# Side-chain replacements in a nanobody against a DUF6950 protein

A tyrosine on a β-strand, flanked by a phenylalanine and an arginine, marks the binding site on a DUF6950 domain-containing protein from a marine sediment metagenome. Every structure and binding outcome here comes from computation, not experiment.

Target: MSSLRIKRLPDWPIRLNEYIVKAQSEQFDLGTHDCCTFAAGAVEAMTGVDPMADFRGKYDGWKSALKALKKIGKGELYDTLKDKFGEPLRGVYAHKGDVVMYEDCCGIYLSRFGMFIGENGIAYVRLRHLEHTFRIPY

Starting nanobody: QVQLQESGGGLVQAGGSLRLSCAGSGRTSDIVSVAWFRQAPGKEREFVSSIIFLIGLLVYRDSVKGRFTIARDNAANAVYLQMNSLKPEDTAVYYCAAKVYEREDYYWGQGTQVTVSS

Predicted complex (target, then binder):
Amino acid sequence: MSSLRIKRLPDWPIRLNEYIVKAQSEQFDLGTHDCCTFAAGAVEAMTGVDPMADFRGKYDGWKSALKALKKIGKGELYDTLKDKFGEPLRGVYAHKGDVVMYEDCCGIYLSRFGMFIGENGIAYVRLRHLEHTFRIPY
Amino acid sequence: QVQLQESGGGLVQAGGSLRLSCAGSGRTSDIVSVAWFRQAPGKEREFVSSIIFLIGLLVYRDSVKGRFTIARDNAANAVYLQMNSLKPEDTAVYYCAAKVYEREDYYWGQGTQVTVSS
């Protein structure tokens, strides 16, 4: 069971699209614009709830990010997402707006791909390569 | 495996218009998005506009919103940047860049010069 009680707002597709436009122009920066803050921002846009509120301001580099996962999360990103969103489905079952995982990063599923914010820019990962999807409830 | 070639640059007076073209060759079916960047002498390369193909998302730098329009022509295998109401500060080398699935890095074109005289 997820520790978050969240549900998509009626106009979530418009809210998600507006968020993606804003996020596309932002520069990678751990703690403010990274794969996790990007995914969390998308969830907040769709639901009104920030799923990483407890992590805000707690990290600004890779060492502090790992410490935050141990102190605030469940040790690993996967287990932290599972605690927040519940048991995942296989990645191939992703719906637009779901939180998806690929190579220890989280992102947001869109039409036919997951979108991930990485150090070298945005990565787009095909559905068949997504490892997990966490359903954001309708 | 993806090659990009820009065209359509040139000299234009302030208030004028130009249309840049980004033609792709090679494995263009793997392209997810195309972006335009520009670089003025002595300045860093900056984002101008982008299009994500399958979701039709268009993004613009604030300073060009309402003046520039990005569009895709699937039949021509090309992306265009229509630039209207040009200003001297738009003077730069314009580059198109493509992203493909599973990669963070862009494939870059060679650039085309745009010069806007006052």

Numbering is sequential along each chain and follows no antibody scheme. In the starting model, binder V32 (CDR1), I52 (CDR2) and Y101 (CDR3) surround target Y124 and F113, while binder D30 and E102 form salt bridges with target R126. Each variant is compared with its parent, the best design so far.

## I55W/E104G

I55W/E104G is predicted to bind far worse than the parent. Binder I55 lies against target L110, S111 and F113, and binder E104 hydrogen-bonds to target N120. The variant cannot be placed reliably, perhaps because tryptophan crowds its patch or glycine loosens CDR3.

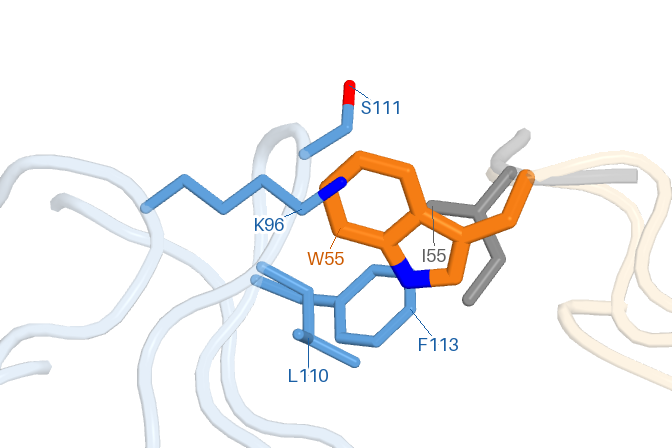
I55W overlaid on the parent's pose near target L110, S111 and F113, with the old side chain gray, the new one orange and target residues blue. Throughout, dashed lines are the polar contacts of just the one model drawn; the description keeps to bonds found in a majority of the models.

## S33P

With S33P, predicted affinity falls steeply. Binder S33 only grazes target Y124, yet the variant has no dependable binding geometry. Proline removes a backbone NH and restricts torsion, so it may distort CDR1.

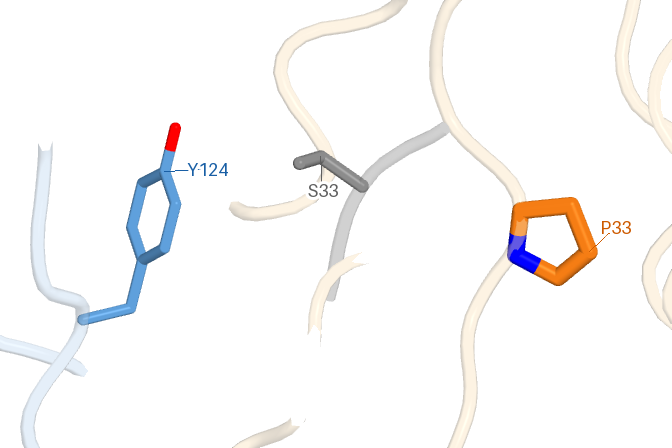
S33P overlaid on the parent's pose beside target Y124.

## Y101D/E104I

Y101D/E104I scores far below the parent, and its placement is uncertain. Binder Y101 spans target F113, Y124 and R126, a largely aromatic surface that a short carboxylate probably covers poorly. Isoleucine also lacks the polar group that E104 offers target N120.

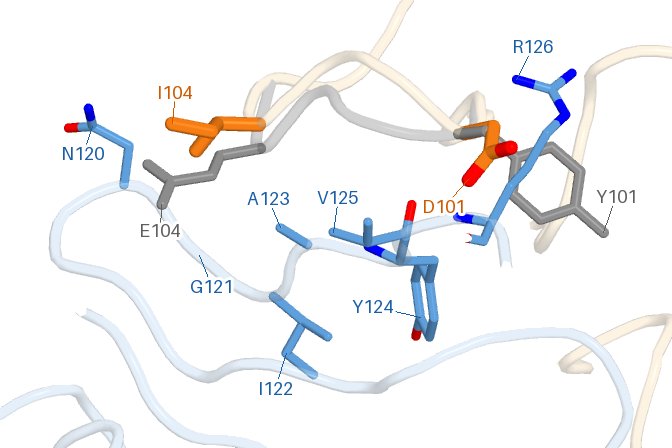
Y101D/E104I overlaid on the parent's pose along target N120 to R126.

## E102S/E104Y

The predicted effect of E102S/E104Y is strongly negative. Binder E102 pairs its backbone with target Y124, bonds to both the backbone and charged group of R126, and hydrogen-bonds to H129. Serine is probably too short to sustain this network, though no reliable complex emerges and the bulky tyrosine may contribute.

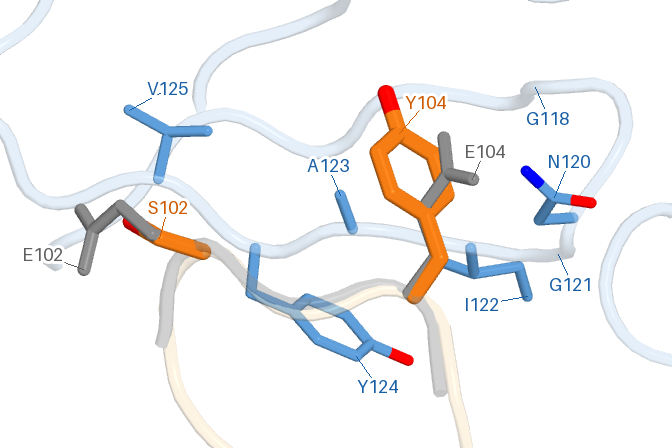
E102S/E104Y with target G118 and N120 to V125.

## D30P/Y101R

D30P/Y101R is predicted to weaken binding greatly, leaving the nanobody's position unresolved. It removes one acidic partner of target R126 and puts a positive charge beside that arginine. Repulsion, lost aromatic packing and a constrained CDR1 are all plausible causes.

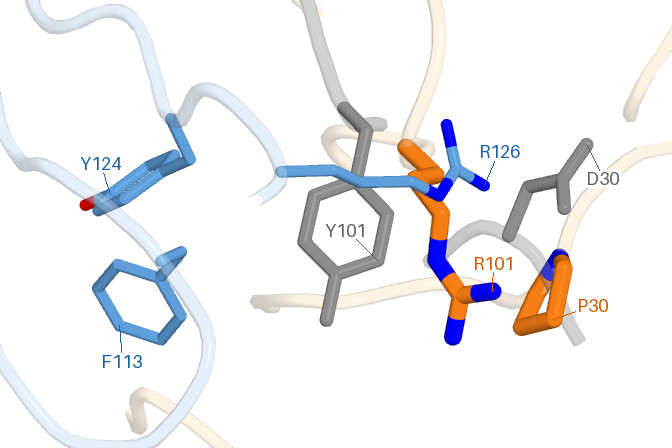
D30P/Y101R overlaid on the parent's pose near target F113, Y124 and R126.

## I55L/L58I

I55L/L58I scores above the parent and takes its place. Binder L55 keeps target S111 and F113 but leaves L110, position 58 gives up a faint contact with target V21, and binder E102 loses its hydrogen bond to target H129. These contacts do not explain the gain.

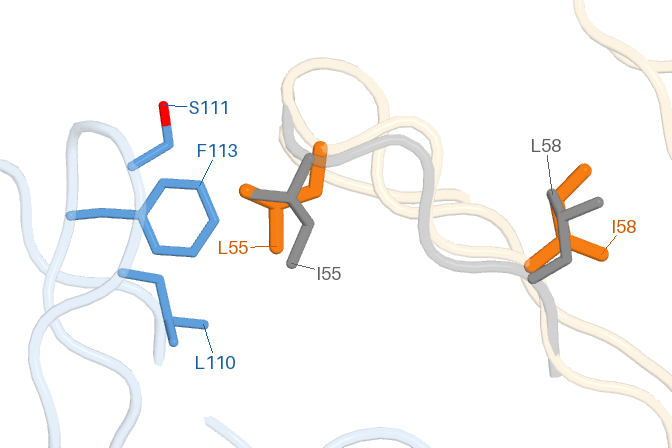
I55L/L58I with target L110, S111 and F113.

## Y101A/E104R

Predicted affinity falls sharply with Y101A/E104R, and no trustworthy complex results. Alanine strips away the ring that covers target F113 and Y124, while arginine reverses the charge beside target N120. Either could be responsible.

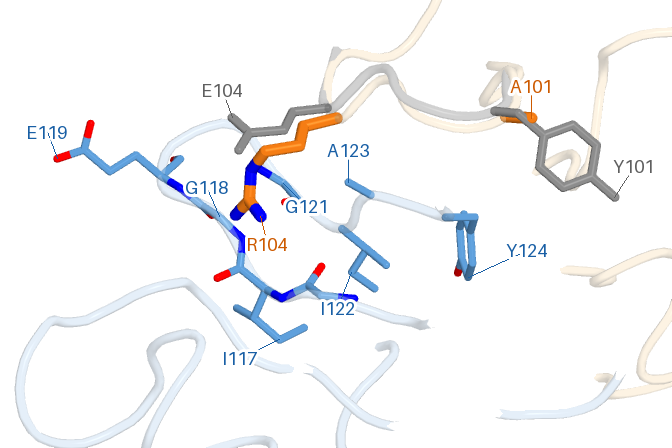
Y101A/E104R overlaid on the parent's pose near target F116 to E119 and G121 to Y124.

## S33P in the I55L/L58I background

On the updated parent, S33P is again predicted to bind far worse. Serine's contact with target Y124 is still marginal and the variant again lacks a settled position, which suggests a backbone effect.

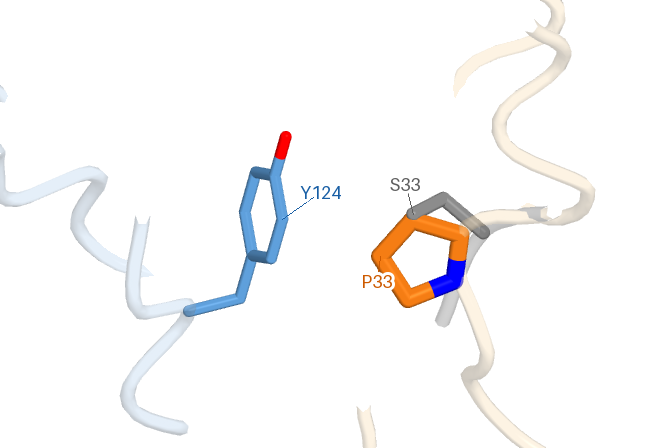
S33P superposed on the parent's pose, with target Y124.

## L54D

L54D is predicted to strengthen binding and is carried forward. Leucine merely rests against target R112, whereas aspartate keeps that contact and adds a salt bridge. As this is a single replacement, charge pairing is the likely reason.

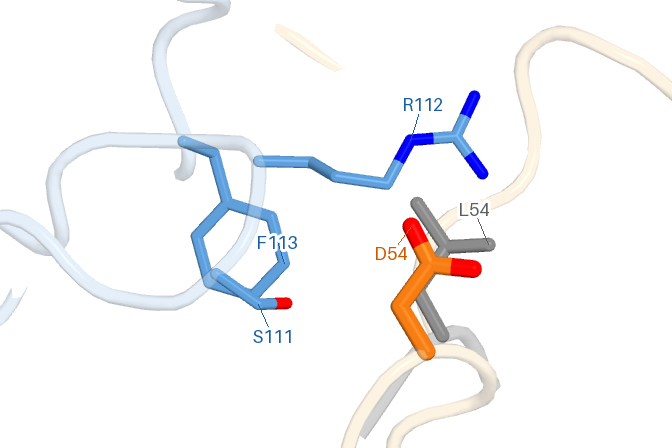
L54D beside target S111, R112 and F113.

## I52V/E104V

I52V/E104V scores about level with the parent, which is retained. Binder V52 still reaches target F113 and Y124. Binder V104 forfeits the hydrogen bonds to target N120 and contact with G118, but lies against N120 and A123, suggesting that those bonds are dispensable.

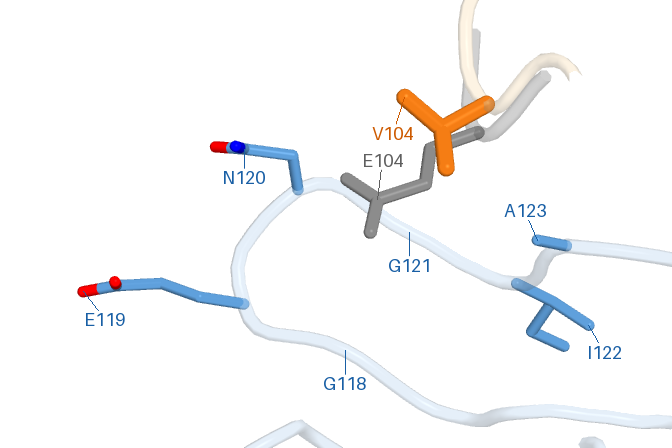
E104V beside target G118 to A123.

## E102L/E104D

E102L/E104D has a large negative predicted effect, and its contacts cannot be assigned with confidence. Leucine cannot reproduce the salt bridge from binder E102 to target R126, and the shorter acid at 104 may reach target N120 less easily.

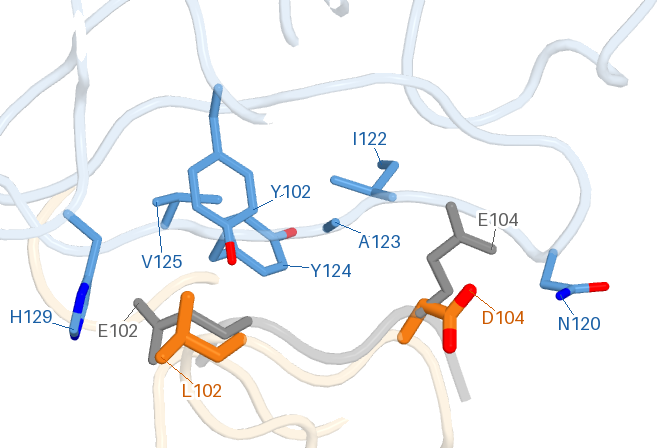
E102L/E104D near target N120, Y124, V125 and H129.

## D30S/Y101S

D30S/Y101S scores far below the parent and yields no convincing arrangement. The serines supply neither the charge facing target R126 nor the ring covering target F113 and Y124. The two losses cannot be weighed separately.

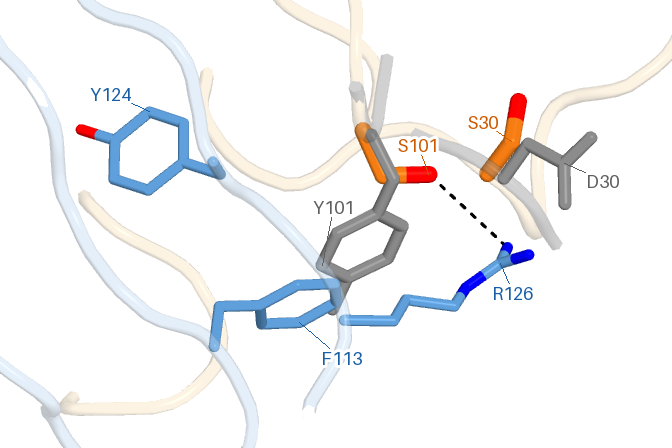
D30S/Y101S with target F113, Y124 and R126.

## L57M/E104T

Predicted affinity rises with L57M/E104T, which becomes the parent. The longer, flexible methionine keeps target I20 and V21 and extends along their helix to N17. Threonine retains the hydrogen bond to the backbone of target N120, drops the one to its side chain, and exchanges target G118 for G121 and A123. Binder D54 loses its packing against target R112 but keeps the salt bridge. Either replacement could supply the gain.

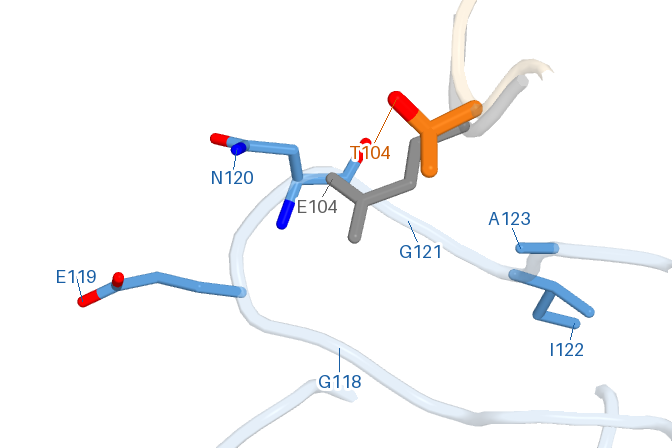
E104T beside target G118 to A123.

## L55I/R103P

L55I/R103P is predicted to bind much worse. In this parent, binder L55 meets target L110, S111 and F113, whereas isoleucine only brushes the first two. Binder R103 skims target I122 and A123, while proline settles against target Y102 and A123.

Binder S33 and K99 gain hydrogen bonds to target Y124 and the N120 backbone, respectively, but binder T104 loses its packing with target N120 and G121. A looser fit at 55 or a reshaped CDR3 may outweigh the new contacts.

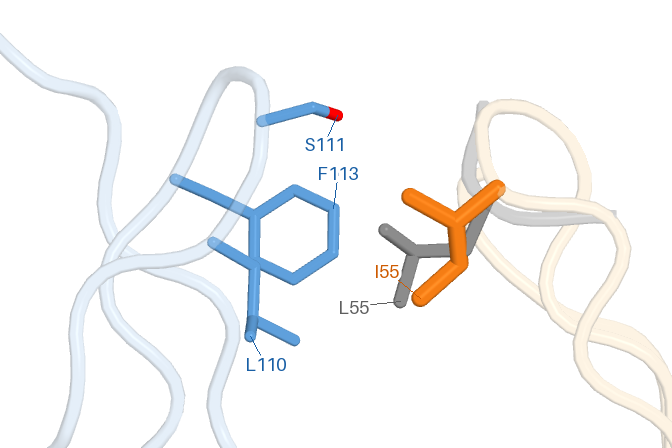
L55I with target L110, S111 and F113.

## F53L/T104L

The predicted effect of F53L/T104L is positive, and both replacements are kept. Binder L104 lies against target G121 and A123 without threonine's hydrogen bond to N120, and binder S33 now rests on target Y124. Leucine plausibly suits this small nonpolar patch. Neither residue at 53 makes lasting target contact, though an indirect contribution is possible.

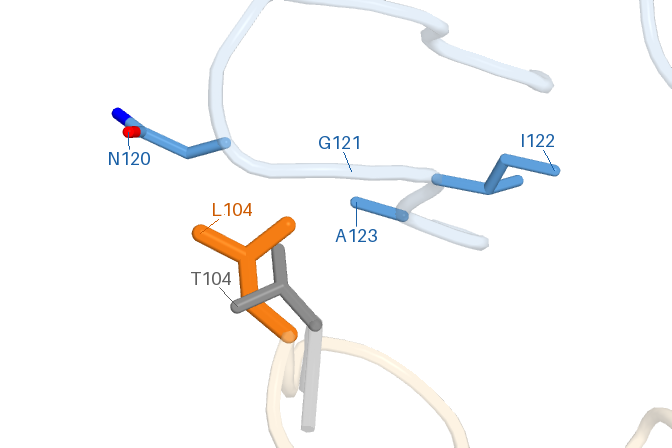
T104L beside target N120 to A123.

## L55T/E102D

L55T/E102D scores below the parent. Threonine loses target L110 and scarcely reaches S111. Aspartate preserves the bonds to target Y124 and R126 and hydrogen-bonds to H129, but no longer lies against V125. Binder S33, I52 and Y101 all lose their packing with target Y124, suggesting that one or both shorter side chains shift the interface.

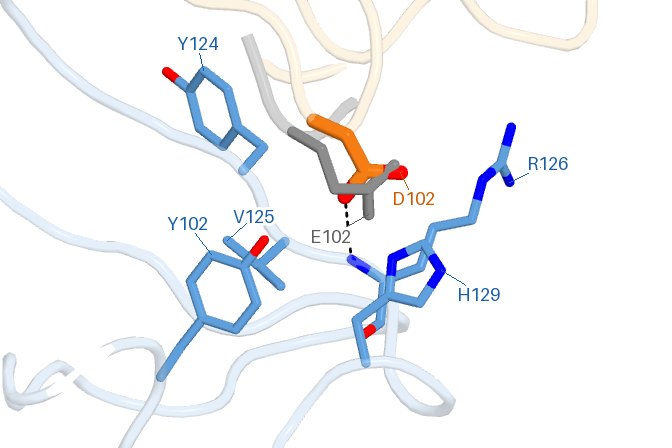
E102D with target Y102, Y124, V125, R126 and H129.

## L104Q

L104Q is predicted to weaken binding, so leucine stays. Glutamine touches target N120 in place of G121 and A123. This single replacement supports the inference that covering the nonpolar patch is worth more than reaching the neighbouring asparagine.

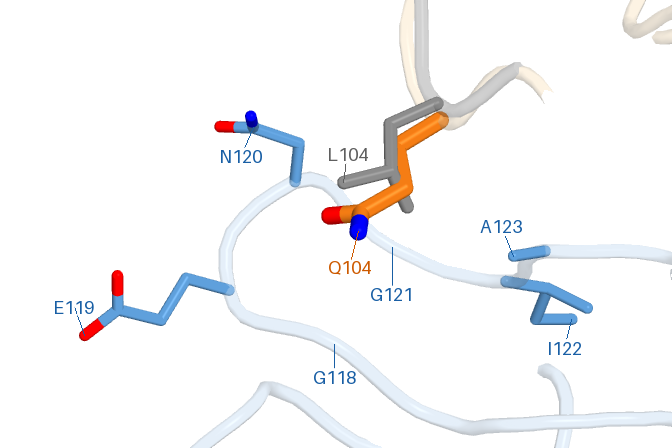
L104Q beside target G118 to A123.

## F53L/L54D/I55L/L57M/L58I/E104L

The best design combines these replacements. It is predicted to bind far better than the starting nanobody, and its interface is modelled with confidence.

Final nanobody: QVQLQESGGGLVQAGGSLRLSCAGSGRTSDIVSVAWFRQAPGKEREFVSSIILDLGMIVYRDSVKGRFTIARDNAANAVYLQMNSLKPEDTAVYYCAAKVYERLDYYWGQGTQVTVSS

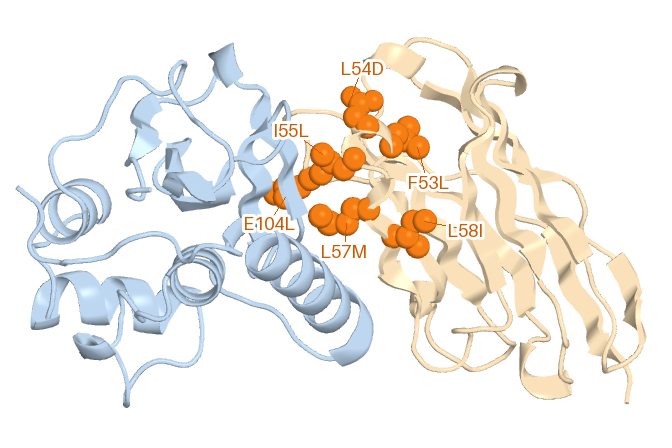
The final complex, with the target pale blue, the binder pale orange and side chains that differ from the start as orange spheres.

The predictions favor a hydrophobic and aromatic cover over target F113 and Y124, supplied by binder V32, Y101 and I52, where valine also appears tolerated. They favor acids opposite the target's arginines: D30 and E102 for R126, and D54 for R112, with E102 also pairing its backbone to target Y124. Around this centre they favor nonpolar side chains, with L104 on target G121 and A123, L55 on target L110 and S111, and M57, V59 and framework F47 along the target's helical face. Of the retained replacements, only D54 and L104 have support from single-replacement comparisons.

The predictions disfavor proline at binder position 33 and glutamine in place of L104. They also disfavor every variant that replaces D30, Y101 or E102, puts tryptophan or threonine at 55, or puts proline at 103, although each of those changes appears only alongside another.